Client: The target is a T9SS type A sorting domain-containing protein from Flavobacteriaceae.

Target sequence: MKKNYFFLILLLVTTCFYGQIADDNESSQNSAVQKTKEIKDFKIFPNPVVNGKLYIHTFNNADKKVQLFNILGKEVLNITLRGKELNVSKFDSGVYILKVFEKGSTSIRKLVVK

Starting minibinder: DEEEEEEELERILQEFLELSKNASAEEVFAYRQKFTKALIAKALKNGGKYEKVFERILERGQRILSQIILDKLDKQQ

Modelled complex:
Amino acid sequence: MKKNYFFLILLLVTTCFYGQIADDNESSQNSAVQKTKEIKDFKIFPNPVVNGKLYIHTFNNADKKVQLFNILGKEVLNITLRGKELNVSKFDSGVYILKVFEKGSTSIRKLVVK
Amino acid sequence: DEEEEEEELERILQEFLELSKNASAEEVFAYRQKFTKALIAKALKNGGKYEKVFERILERGQRILSQIILDKLDKQQ
């Protein structure tokens, strides 16, 4: 039984999977929370998604990084989206947290998949 | 001992829950990540002792903070 090494391996995978380590600023600048700008004119539809296709609208219509998290906080999608259409047909029905990055801006939305 | 460690982990979780009370959904999302980092760092420093306690508190904290995020997002529409 590999108890200690299993836990350490799990932690490393979890850290990679959650994908955020580089933001360790010990200087007391923006020490509370890094505040990012909302994406201009950000809309998603339809929500709830009923046929597996979600459309993401932004003013800039640039390439986006799209992350999806389930209610337990597990990242279940992390892709670069070059268009407006996101395929979510492989995900179980439920509630998700959608996080989108575009041109240094971020927005977070509740996504309901039916 | 194991009880002392569990109490310390609960104290850490309570600190993040306090910060989350008046925070935006985006801020609570960041707090959830910081909570996860803090527990993982502490588990590594502890050499993997009390693995089940760390896992239990980590999972519960992530679930609670995720629900707080969702509740705040509902108020934003």

Consultant: Every structure and outcome here is a prediction, not a measurement.

Client: The first candidate changes the binder's K to D at position 37, S to T at 66 and D to N at 74. K37 grazes target I21, S66 meets target I71, and D74 salt-bridges target K110. Is predicted binding enhanced?

Consultant: No, greatly diminished, with no reliable pose. Losing the salt bridge may matter, but the three mutations are confounded.

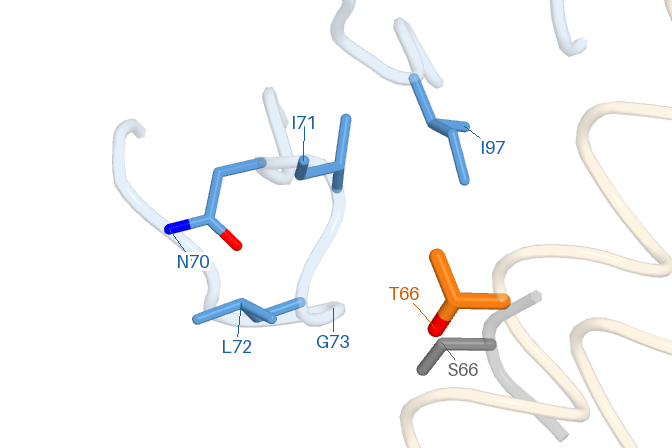
S to T at position 66 near target I71, with the old side chain gray, the new orange and target residues blue. Here and below, any dashes link polar atoms that lie close in one sampled model; the text counts only contacts that most of the models share.

Client: Binder E26 hydrogen-bonds to target T106, touches I108 and lies near the like-charged E38. Is E to S at position 26 expected to keep, gain or lose binding?

Consultant: Likely to keep it, so the start remains the incumbent. Serine only brushes target E38 and I108; reduced repulsion may offset lost contact.

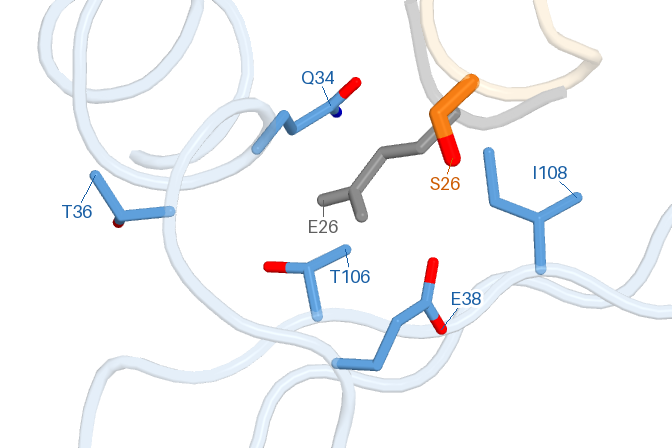
E to S at position 26 near target E38, T106 and I108.

Client: Binder I40 grazes target T14, while L73 rests against target I108, R109 and K110. Is I to L at position 40, with L to Y at 73, predicted to strengthen binding?

Consultant: No, it probably weakens it sharply. No dependable pose emerges. Tyrosine may be too bulky for that strand, though neither mutation is isolated.

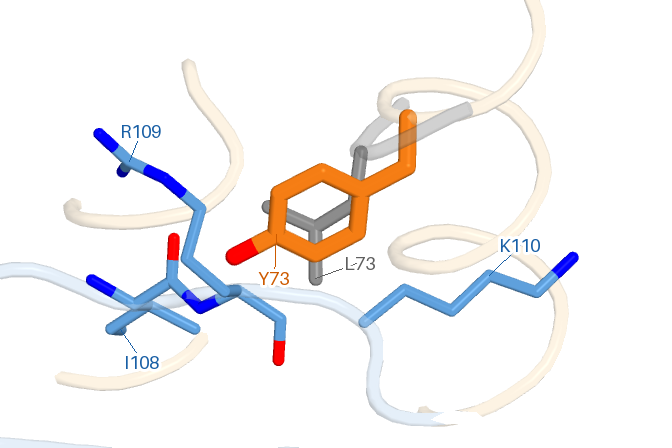
L to Y at position 73, overlaid on the earlier pose, near target I108, R109 and K110.

Client: Does E to D at position 26, with D to E at 74, improve predicted recognition? The originals engage target T106 and K110, respectively.

Consultant: No, predicted recognition worsens, and the pose is uncertain. Both charges are preserved, so side-chain length may matter at either site.

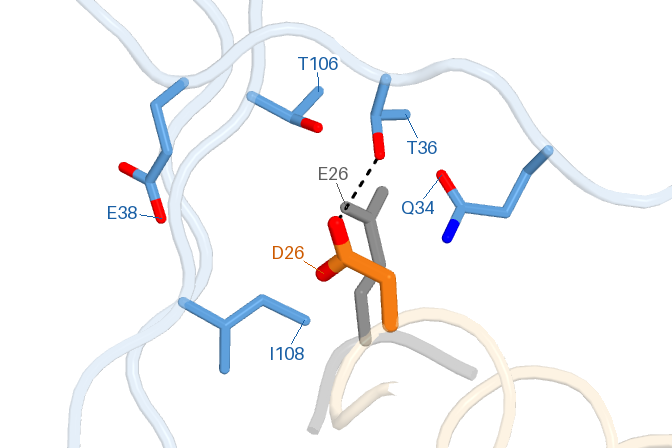
E to D at position 26 near target E38, T106 and I108.

Client: Is modelled binding enhanced by L to E at position 73 alone, replacing the leucine against target I108 through K110?

Consultant: No, greatly diminished, without a trustworthy pose. Despite its positive residues, this stretch seems to want nonpolar packing.

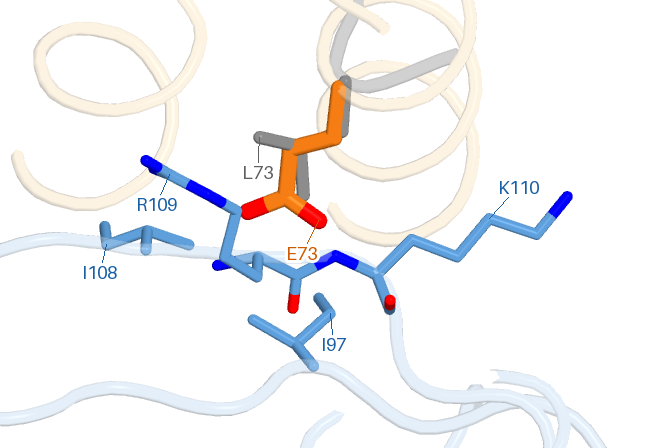
L to E at position 73, overlaid on the earlier pose, near target I108, R109 and K110.

Client: Binder R32 touches target G73, and binder K34 has no steady partner. Is R to T at position 32, with K to S at 34, expected to keep, gain or lose binding?

Consultant: Likely to lose it. The binder shifts, and T32 meets target Y18 instead. Leaving the G73 loop may hurt, but either mutation could be responsible.

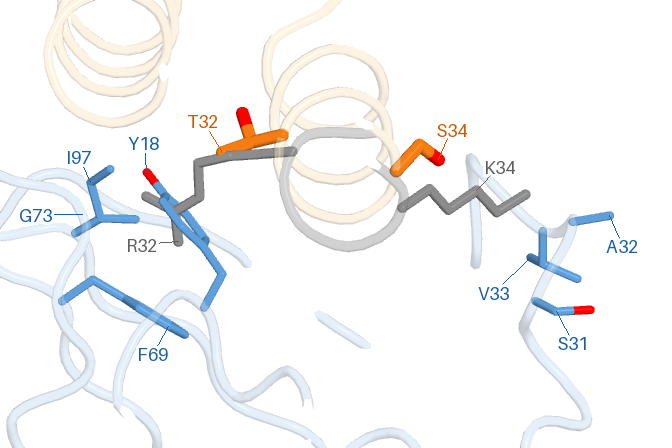
R to T at position 32 and K to S at 34, with target Y18, V33 and G73.

Client: Binder A30 and E51 only skim target V33 and F6, respectively. Is A to N at position 30, with E to I at 51, predicted to strengthen binding?

Consultant: Yes, likely, and this becomes the incumbent. I51 packs against target F6, and N30 grazes target K99. As the pose shifts, binder E26 leaves target E38 and binder R32 loosens from target G73. Nonpolar contact and less repulsion may both help.

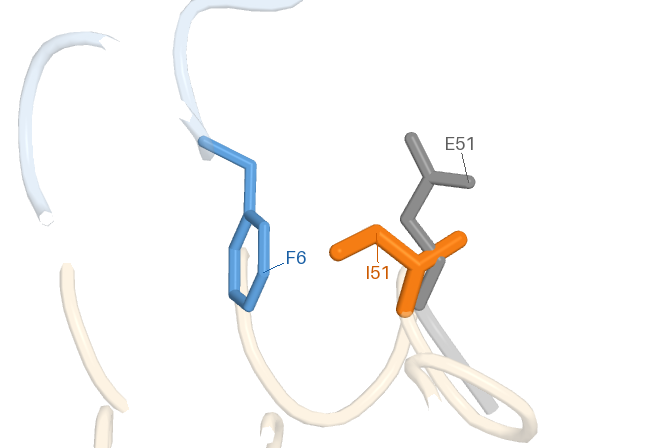
E to I at position 51 near target F6, with the old binder overlaid on the new pose.

Client: Binder E26 now rests on target I108. Does E to M at position 26 improve predicted recognition?

Consultant: Yes, predicted recognition improves, and the mutation is kept. Methionine lies along target T106, S107 and I108, suggesting that a flexible, uncharged chain suits this strand. Binder Q62 also gains contact with target L72.

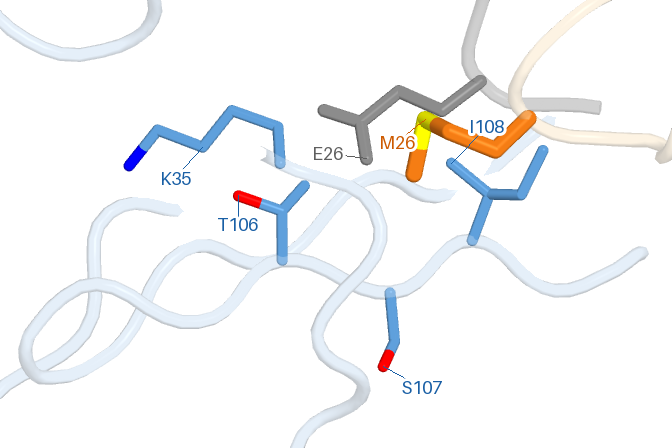
E to M at position 26 near target T106, S107 and I108.

Client: Binder G48, in a loop, brushes target I9, and F54, in helix 3, brushes target L12. Is G to E at position 48, with F to P at 54, expected to keep, gain or lose binding?

Consultant: Likely to lose it. Neither new residue holds a steady contact. Proline may disrupt the helix, or the loop may need glycine's flexibility.

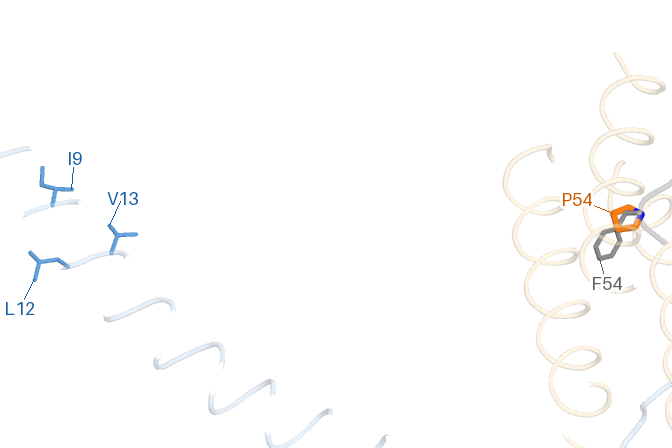
F to P at position 54, with target I9, L12 and V13.

Client: The next candidate has T to R at position 36, L to F at 58 and Q to M at 62. Of the originals, only Q62 has a steady partner, target L72. Are these mutations predicted to strengthen binding?

Consultant: Yes, likely, and all three carry forward. R36 salt-bridges target D24 and meets G73, while M62 packs against target L72 and F58 grazes it. Binder D74 loses its packing on target K110. Better coverage of the target loop may explain the shared gain.

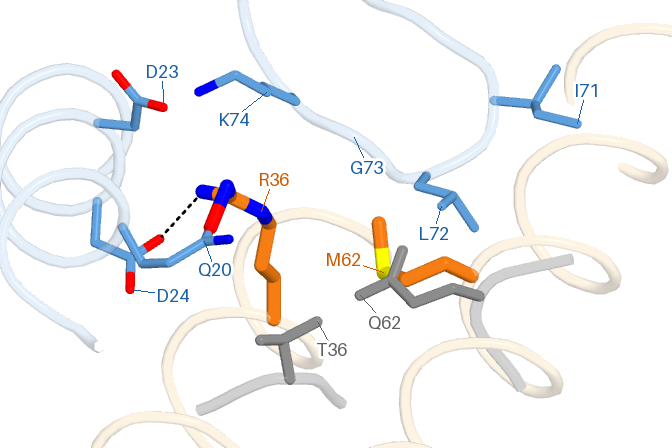
T to R at position 36 and Q to M at 62, near target D24, L72 and G73.

Client: Binder F29 nestles among target F69, I97, K99 and I108, and binder L73 lines the I108 strand. Does F to Y at position 29, with L to F at 73, improve predicted recognition?

Consultant: No, it worsens greatly, leaving no credible modelled pose. A buried hydroxyl, an oversized ring at 73, or both could be responsible.

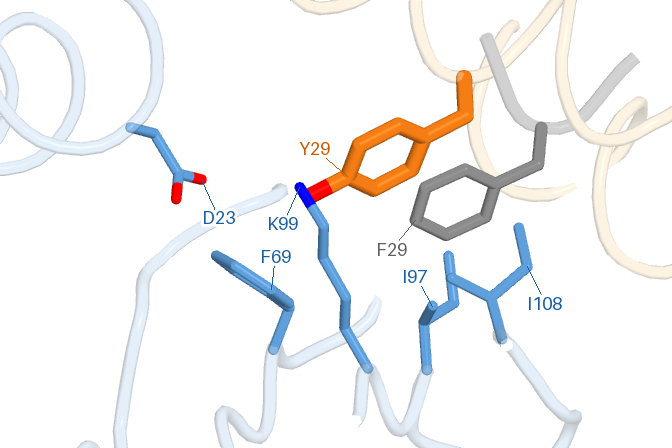
F to Y at position 29 near target F69, I97, K99 and I108.

Client: Binder K37 now contacts target D24, and M62 contacts target L72. Is computed binding enhanced by K to H at position 37 with M to Y at 62?

Consultant: No, greatly diminished. H37 only skims target D24 and S27, although Y62 reaches target L72 and G73. Losing positive charge near D24 may hurt, as may tyrosine's bulk.

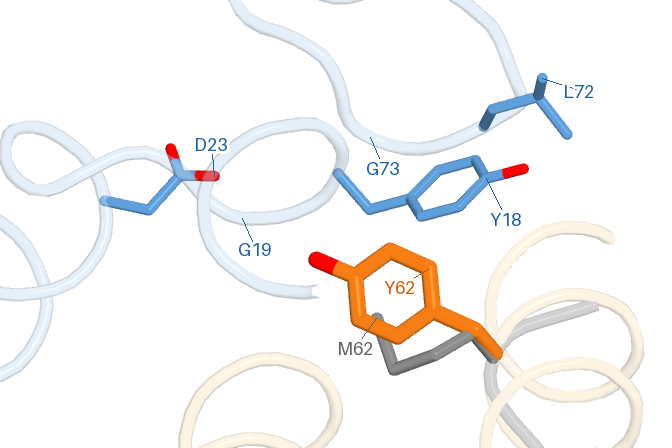
M to Y at position 62 near target L72 and G73, with the old binder overlaid on the new pose.

Client: Binder R32 lightly touches target F69, N70, I71, G73 and I97. Is R to K at position 32 expected to keep, gain or lose binding?

Consultant: Likely to lose it, by a wide margin. The pose shifts, and lysine still brushes target N70, G73 and I97. Such faint contacts don't explain the drop.

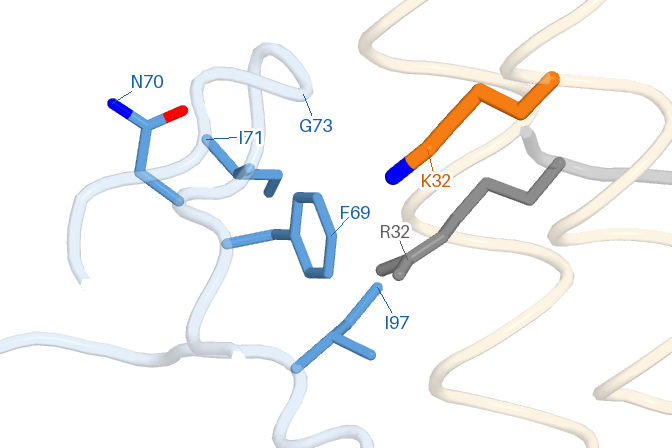
R to K at position 32 near target F69, N70, G73 and I97.

Client: Is F to V at position 29 predicted to strengthen binding? It replaces the ring among target F69, I97, K99 and I108.

Consultant: No, it probably weakens it severely. Valine scarcely reaches target I97 and I108, and appears too small to cover this patch.

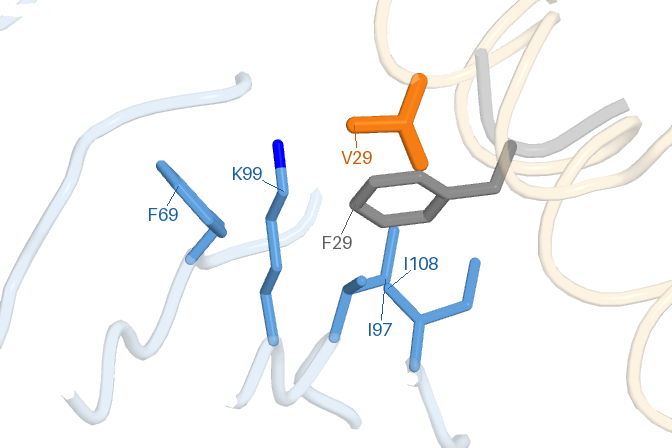
F to V at position 29 near target F69, I97, K99 and I108.

Client: Binder R32 has only those light contacts, and A38 has no steady ones. Does R to S at position 32, with A to T at 38, improve predicted recognition?

Consultant: Yes, predicted recognition improves, giving a new incumbent. The pose shifts, but neither new residue steadily touches the target, so contacts leave the gain unexplained.

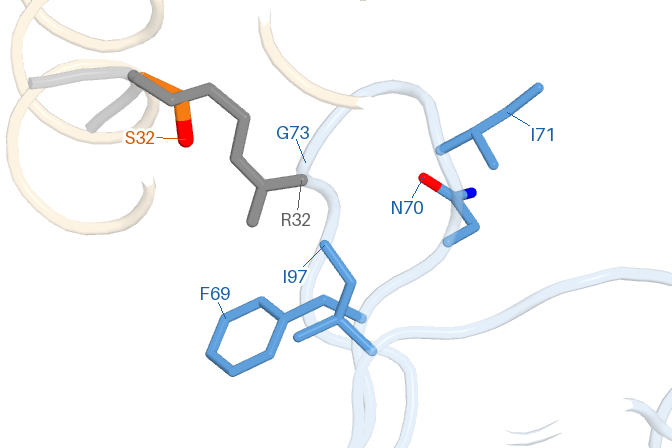
R to S at position 32, with target F69, G73 and I97.

Client: Binder A25 grazes target I108, and F29 sits against target F69, I97 and K99. Is predicted binding enhanced by A to Y at position 25 with F to I at 29?

Consultant: No, greatly diminished. The binder adopts a different pose, with Y25 on target I108 and I29 on target Y18. Losing phenylalanine is a plausible cause, given the valine result, though Y25 may contribute.

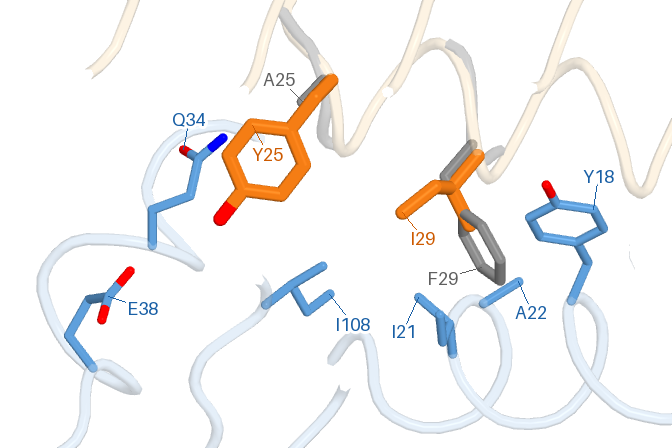
F to I at position 29 and A to Y at 25, near target Y18 and I108, with the old binder overlaid on the new pose.

Client: Which design is best overall, and what does this target want?

Consultant: The incumbent carrying M26, N30, S32, R36, T38, I51, F58 and M62 is predicted to bind far better than the start, with a confidently modelled interface.

Final sequence: DEEEEEEELERILQEFLELSKNASAMEVFNYSQKFRKTLIAKALKNGGKYIKVFERIFERGMRILSQIILDKLDKQQ

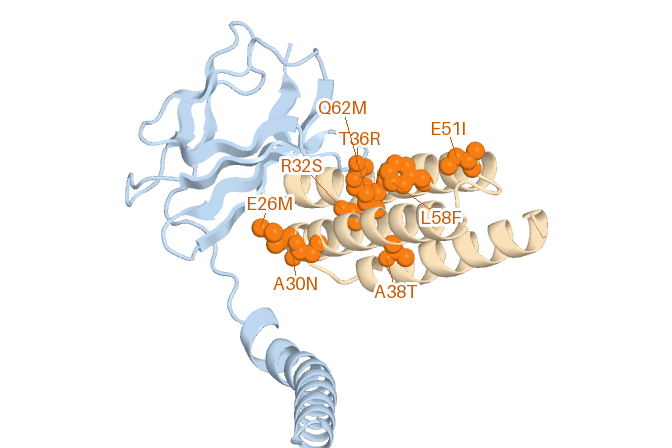
The final complex, with the target pale blue, the binder pale orange and side chains that differ from the start as orange spheres.

Consultant: The predictions favor nonpolar coverage of the target's strands: methionine at binder position 26 along T106 to I108, phenylalanine at 29 against F69, I97 and K99, and leucine at 73 along I108 to K110. Binder I69 and L70, never varied, cover target I97 and V95.

At the target's I71 to K74 loop, binder M62 supplies packing, while Q33, R36 and S66 hydrogen-bond to the backbone. Nearby, binder D74 salt-bridges target K110.

The predictions disfavor valine at binder position 29, glutamate at 73 and lysine at 32. Less certainly, because the mutations come in combinations, they also argue against other replacements for F29, aromatics at 62 or 73, proline in helix 3, and giving up K37 or D74.